Student: The target is a TIGR04076 family protein from a Candidatus Aenigmatarchaeota archaeon: MKGSVPFNIGSGGKKKFLITFDREGCIGAFSCSAVDEKLWEKVPEEGKVNLFGAVLNESGLYEIVLEEGQFSPDAETVCPVNVIKIKEITDEQAKEWEDKNRKQ

The starting nanobody is: EVQLVESGGGLVQPGGSLRLSCTASGMTSSNYYMGWYRQAPGNQRELAATIKSDGTTFYADSVKGRFTISRDKNTVYLQMNSLKPEDTAVYYCHLSEGTEDGNWLKYWGQGTQVTVSS

Co-folded model of the target and the binder:
Amino acid sequence: MKGSVPFNIGSGGKKKFLITFDREGCIGAFSCSAVDEKLWEKVPEEGKVNLFGAVLNESGLYEIVLEEGQFSPDAETVCPVNVIKIKEITDEQAKEWEDKNRKQ
Amino acid sequence: EVQLVESGGGLVQPGGSLRLSCTASGMTSSNYYMGWYRQAPGNQRELAATIKSDGTTFYADSVKGRFTISRDKNTVYLQMNSLKPEDTAVYYCHLSEGTEDGNWLKYWGQGTQVTVSS
Repeated sequence: MKGSVPFNIGSGGKKKFLITFDREGCIGAFSCSAVDEKLWEKVPEEGKVNLFGAVLNESGLYEIVLEEGQFSPDAETVCPVNVIKIKEITDEQAKEWEDKNRKQ
Repeated sequence: EVQLVESGGGLVQPGGSLRLSCTASGMTSSNYYMGWYRQAPGNQRELAATIKSDGTTFYADSVKGRFTISRDKNTVYLQMNSLKPEDTAVYYCHLSEGTEDGNWLKYWGQGTQVTVSS
């Protein structure tokens, strides 16, 4: 029986998404936390949120790859200033991201 | 063009009630969030309450149980009960309207002042 890894990206069966977050542009409205508090952590002392588990990319944006069902898509919609983007990506793109950012 | 017109702000004593309304005109999508954000002097603009086009509602923790958001056609209401001085802020109506290409257009009203003071 094949074991399951915590982030079973690239195994197929579920859609994969890239979430990007412009933390510098975040105004601290906390609407994303209201729809998905486990993924979007409030940081009231900075007037921002953190995207849990995200890594900083070369463009200065925080990003993470998650599977369908691991996040609320409402976070992008409810954000008042468009600093959250959620984009479906291919299994190959998800694997490339995992190899670059999560490989030990 | 989408326009948002807010009303219902004012001065009220602690424990009092106010009802805000916001009417949207020019909307082109049935997929949206519409609601209220508030900004006190020196603070960030924060969510108070929002309602999705399917009727789902979300509230900031600080207002749960005291504020109720509702919708009638293209008008959204915020019933604010048990008001506290900490609720003093400019309240902005906000609309997030979905497009066919998966993007979201964001619109703000001009704001209405709510002041809770003895």

All structures and binding changes here are computed predictions, unconfirmed by measurement.

Numbering sequentially along each chain, how would you categorise the binder substitutions Y33->H and W104->N: affinity-enhancing, affinity-reducing or affinity-neutral?

Tutor: Affinity-neutral, by prediction. In CDR1, H33 still touches target T77 but loses tyrosine's hydrogen bond to D74 and contact with V78. In CDR3, N104 trades packing against target E76 and T77 for a backbone hydrogen bond to N82. The starting nanobody remains the working design.

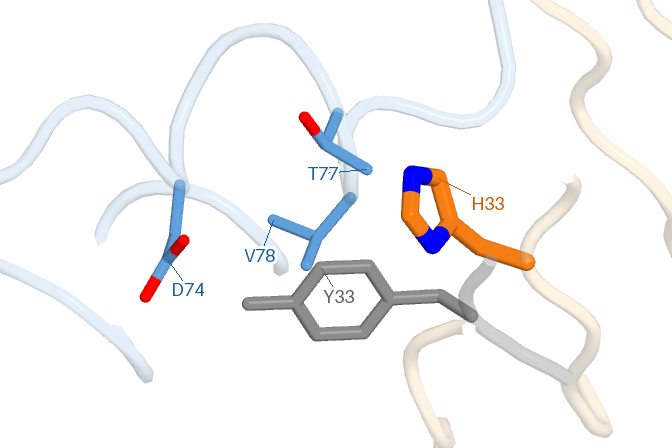
Y33->H beside target D74, T77 and V78, with the old side chain gray, the new one orange and target residues blue. The close-ups each come from a single predicted structure, whose polar contacts are dashed; the text follows the consensus of the predictions, so the two can differ.

Student: What is the net effect on binding of Y32->L, F58->Y and E97->Q?

Tutor: A predicted net gain, so this candidate becomes the working design. In CDR2, Y58 keeps target V35, leaves A34 and hydrogen-bonds to D74, while binder D61 loses its salt bridge to target K42. Positions 32 and 97 make no lasting contact before or after, so the added hydroxyl is a plausible cause, though not an isolated one.

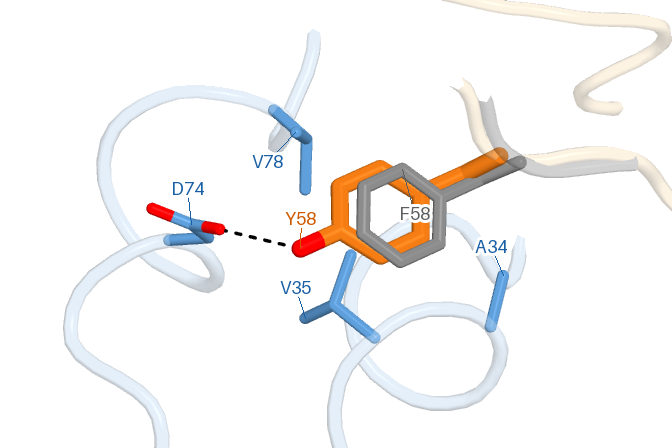
F58->Y beside target A34, V35, D74 and V78.

Student: Can T50->D out-bind the working design?

Tutor: No, it is predicted to fall far short. T50 in CDR2 rests against target V78, and the candidate has no reliable bound position. A carboxylate probably pays heavily for shedding water beside that nonpolar side chain.

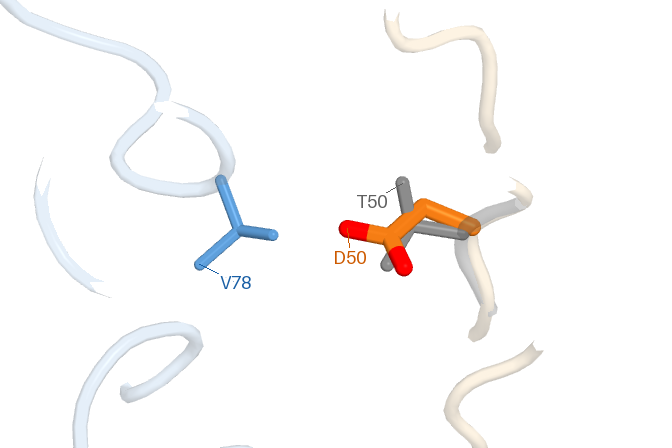
T50->D overlaid on the earlier design's pose, beside target V78.

Student: How would you categorise Y58->F with K106->R?

Tutor: Strongly affinity-reducing in the prediction, with no dependable pose. F58 lacks the hydroxyl that bonds to target D74. K106 in CDR3 bonds to the backbone of target E76, T77 and C79, where arginine's broader tip may fit poorly. Either change could be responsible.

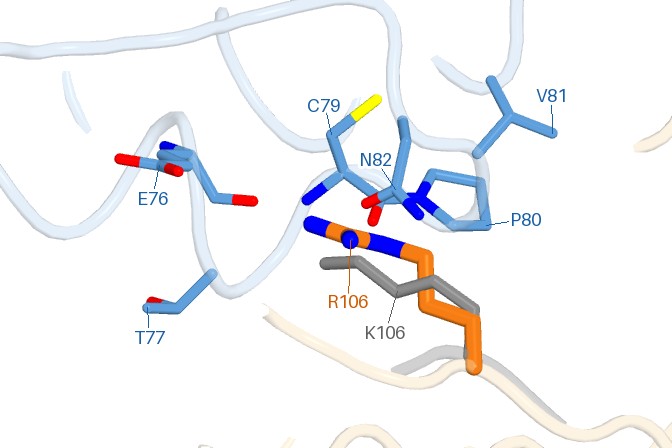
K106->R overlaid on the earlier pose, near target E76, T77, C79 and P80.

Student: What is the net effect of H94->Y with W104->L?

Tutor: A large predicted loss in binding. Binder H94 lies against target P80 and bonds to its backbone, while binder W104 covers target E76 and T77. Tyrosine may crowd the proline and leucine may cover less surface, but the new contacts are too uncertain to tell.

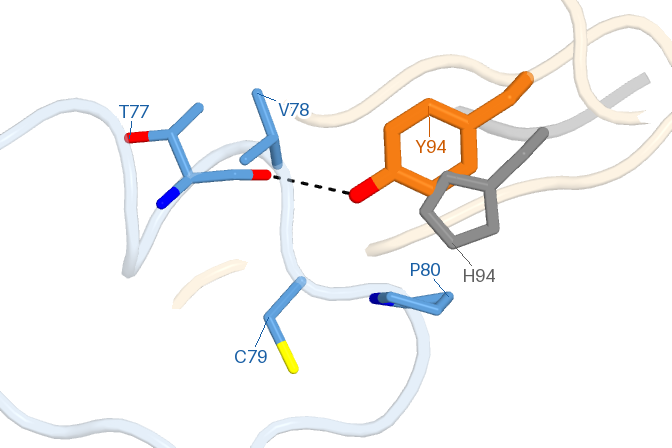
H94->Y beside target T77, V78, C79 and P80.

Student: Can G102->I out-bind the working design?

Tutor: No, the prediction is a tie, so glycine stays. This CDR3 position grazes target E76 and K85, and isoleucine only brushes E76, apparently finding little to grip. Binder E46 gains contact with target A29 and the salt bridge to target K42 returns, without evident benefit.

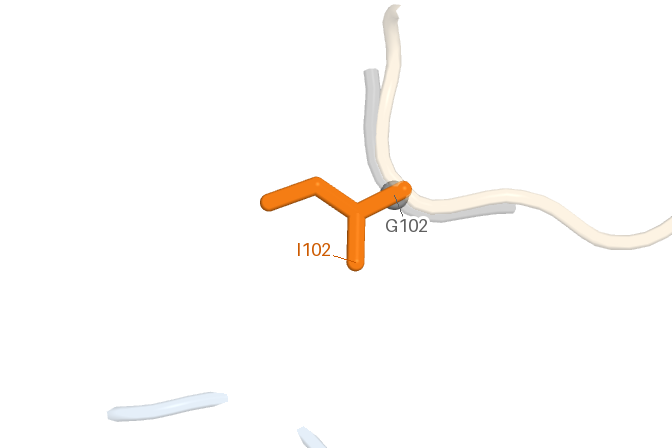
G102->I, with no target residue close enough to draw.

Student: Which category fits Y58->F with G98->T?

Tutor: Affinity-reducing, as modelled. F58 still touches target V35 and D74 but cannot hydrogen-bond to the aspartate. Position 98 has no stable contact either way, which points toward the missing hydroxyl, although threonine could also restrict the CDR3 loop.

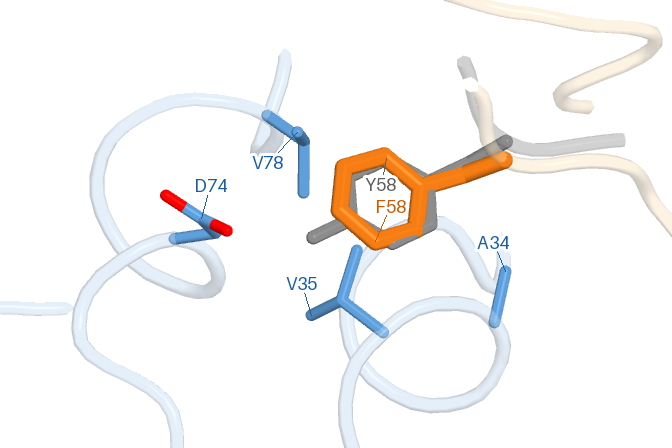
Y58->F beside target A34, V35, D74 and V78.

Student: What does K106->A alone do to binding overall?

Tutor: It brings a large predicted loss. Lysine donates hydrogen bonds to the backbone of target E76, T77 and C79 and lies along P80 and N82. No convincing complex emerges with alanine, probably because a methyl group replaces neither the bonds nor the packing.

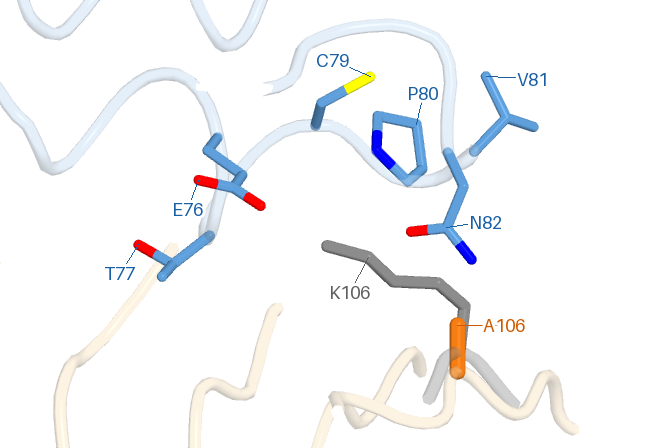
K106->A overlaid on the earlier pose, near target E76, T77, C79, P80 and N82.

Student: Can G98->K with W104->K out-bind the working design?

Tutor: Yes, it is predicted to, and both are carried forward. Position 98 previously had no lasting contact, and tryptophan lay against target E76 and T77. Now both lysines form salt bridges with target E76, and K104 also bonds to the backbone of target I84. Matching that negative charge plausibly helps, even though binder Y58 loses its bond to target D74.

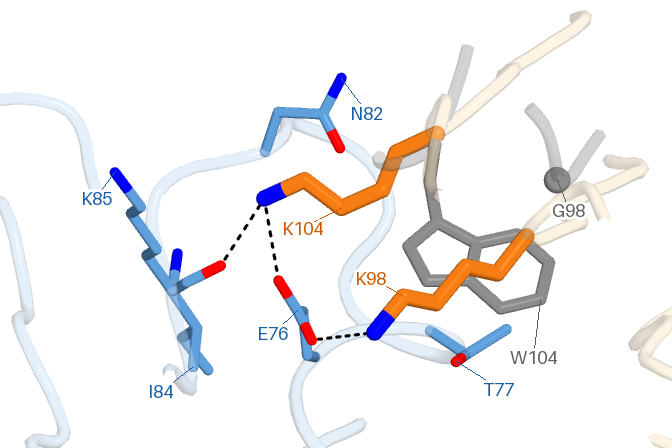
W104->K and G98->K near target E76, T77, N82, I84 and K85.

Student: How would you categorise T50->W with Y58->M?

Tutor: Strongly affinity-reducing, by prediction. Threonine only skims target V78, whereas tryptophan presses against V35 and V78. Methionine keeps tyrosine's contacts with target A34 and V35. Farther away, the new lysines lose one salt bridge to target E76 and their contacts with N82 and I84. Extra bulk may shift the binder, but neither substitution is isolated.

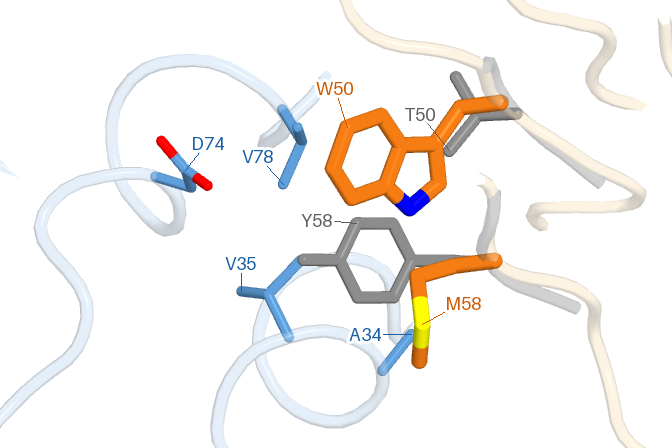
Y58->M and T50->W beside target A34, V35, D74 and V78.

Student: What is the net effect of K104->D with K106->P?

Tutor: A large computed loss in binding, with no trustworthy pose. Aspartate puts a like charge where lysine paired with target E76. Proline cannot reproduce lysine's bonds to target T77, C79 and N82, and may also distort the loop.

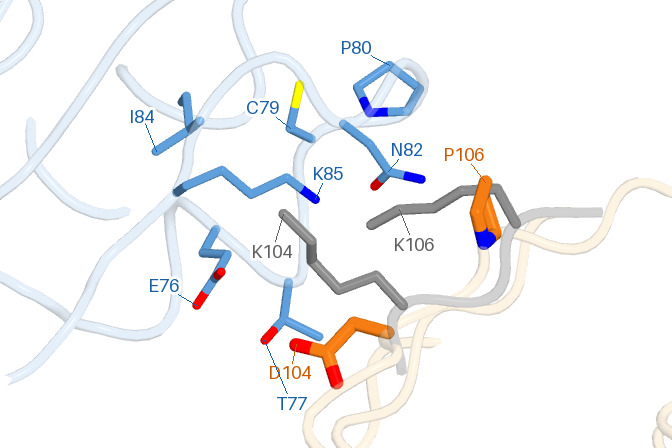
K104->D and K106->P near target E76, T77, C79, N82 and I84.

Student: Can H94->K with K106->L out-bind the working design?

Tutor: No, it falls far short in the prediction. Both original side chains touch target P80, and the candidate cannot be placed reliably. A flexible charge may substitute poorly for histidine's ring, while leucine offers no side-chain hydrogen bonds.

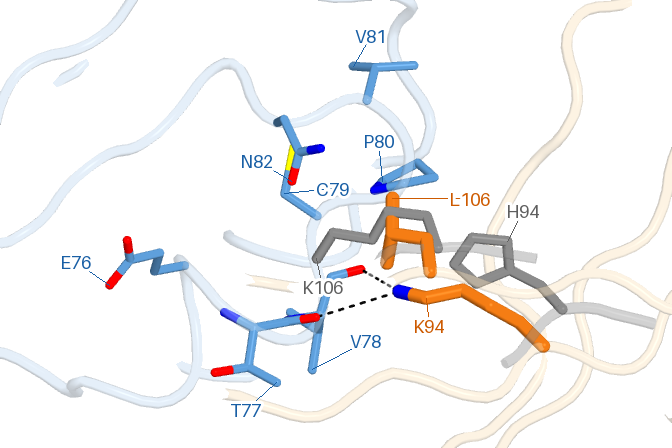
K106->L and H94->K near target T77, C79, P80 and N82.

Student: Which category fits K106->Y?

Tutor: Affinity-enhancing, as computed, and it joins the working design. Tyrosine gives up lysine's hydrogen bonds and lies across target P80, V81 and N82. Binder N31 gains a bond to target T77, while binder K104 loses its links to target E76 and I84. Positive charge is therefore dispensable at 106, where a broad ring apparently compensates as alanine cannot.

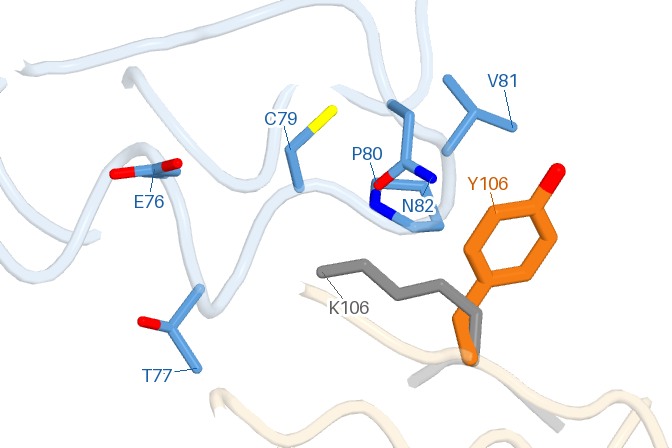
K106->Y beside target T77, C79, P80, V81 and N82.

Student: What is the net effect of H94->F, S96->Y and Y106->F?

Tutor: A large expected loss in binding, without a credible pose. The substitutions remove the groups at 94 and 96 that bond to the backbone of target P80 and T77, add bulk at 96 and strip the hydroxyl from 106. Their shares cannot be separated.

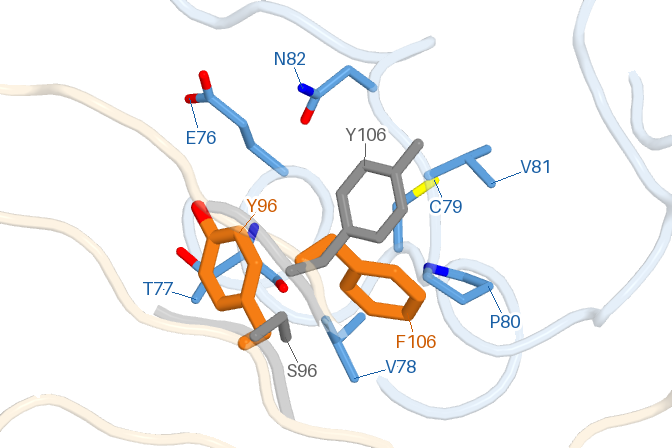
Y106->F and S96->Y overlaid on the earlier pose, near target T77, P80, V81 and N82.

Student: Can K52->Y with S96->W out-bind the working design?

Tutor: No, it is predicted to fall far short, and its placement is unresolved. Tyrosine cannot keep the salt bridge from CDR2's K52 to target D74. Tryptophan may also be too large where serine bonds to the backbone of target T77.

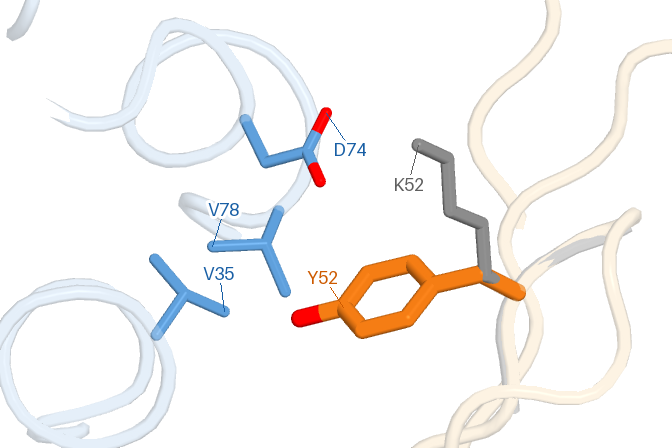
K52->Y overlaid on the earlier pose, beside target V35, D74 and V78.

Student: How would you categorise Y33->A with L105->E?

Tutor: Strongly affinity-enhancing in the prediction, and both are kept. Alanine gives up tyrosine's contacts with target D74, T77 and V78, and position 105 has no stable contact before or after. Binder T50 and K52 now pack against target V78 and T77 respectively, and binder Y58 regains its bond to target D74, though binder N31 and S96 lose bonds to target T77. Removing the ring may let CDR2 settle closer, but the contacts don't fully explain so large a gain, and E105 may contribute.

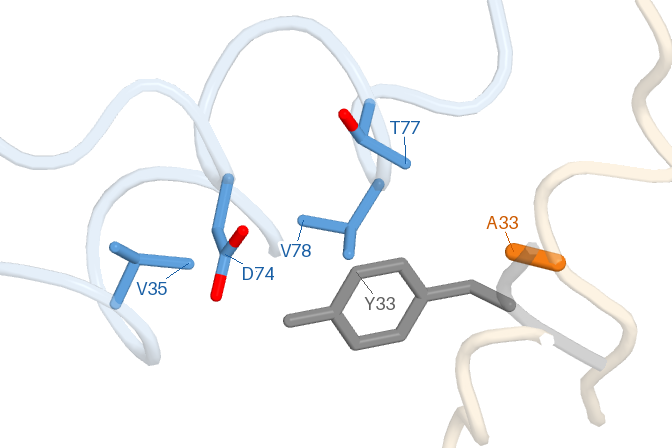
Y33->A beside target V35, D74, T77 and V78.

Student: What is the net effect of T56->K?

Tutor: No net effect on predicted binding, so threonine stays. A glancing contact with target D74 becomes a salt bridge. Binder K52 already pairs with that aspartate, so another lysine may add little.

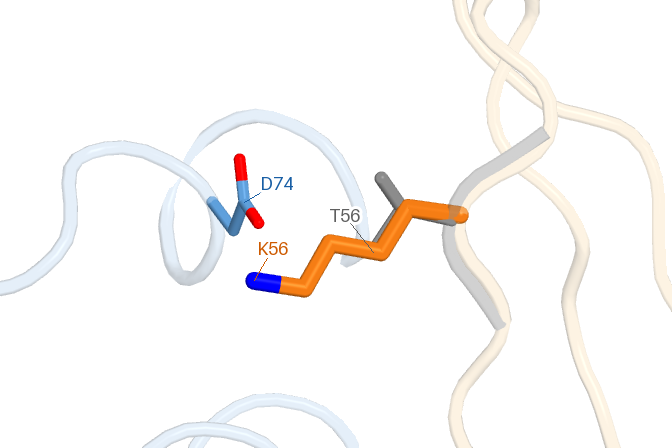
T56->K beside target D74.

Student: Can S96->T out-bind the working design?

Tutor: No, it is predicted to fall short. Serine grazes target T77, and threonine grazes T77 and C79. Binder K104 gains a salt bridge to target E76 but loses bonds to the backbone of target E76, C79 and V81, suggesting that the extra methyl disturbs the loop's fit.

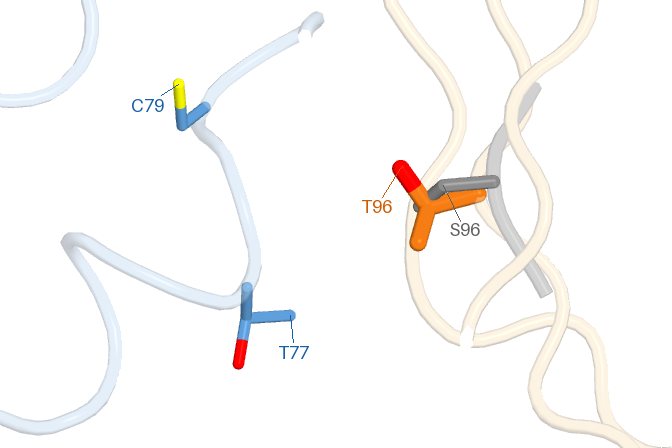
S96->T beside target T77 and C79.

Student: Which design is best overall?

Tutor: The one carrying Y32->L, Y33->A, F58->Y, E97->Q, G98->K, W104->K, L105->E and K106->Y. Its interface is confidently modelled, and it is predicted to bind far better than the start. Its sequence is: EVQLVESGGGLVQPGGSLRLSCTASGMTSSNLAMGWYRQAPGNQRELAATIKSDGTTYYADSVKGRFTISRDKNTVYLQMNSLKPEDTAVYYCHLSQKTEDGNKEYYWGQGTQVTVSS

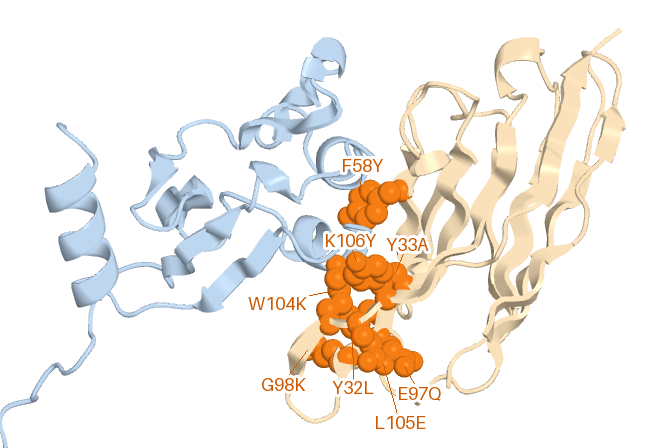
The whole final complex, with the target pale blue, the binder pale orange and side chains that differ from the start as orange spheres.

Student: What does this target want from a binder?

Tutor: The predictions favor rings around target P80, supplied by binder H94 and Y106 with framework Y37 and W108. Binder Y37 and L47 also hold target A29 and S31, although no candidate varies these framework residues.

They favor positive charges and hydrogen-bond donors near the target's acidic residues. Binder K52 and Y58 engage target D74, and lysines at 98 and 104 help as a pair near target E76. In the final complex, K104 bonds to the target backbone and K98 keeps no steady contact.

They also favor small side chains in the binder's remaining close quarters: threonine at 50, serine at 96 and alanine at 33, the last paired with E105. They argue against aspartate at 50, alanine at 106 and extra bulk at 96. Every candidate replacing H94 also fares far worse, though always with other substitutions, and an extra salt bridge to target D74 brings no predicted gain.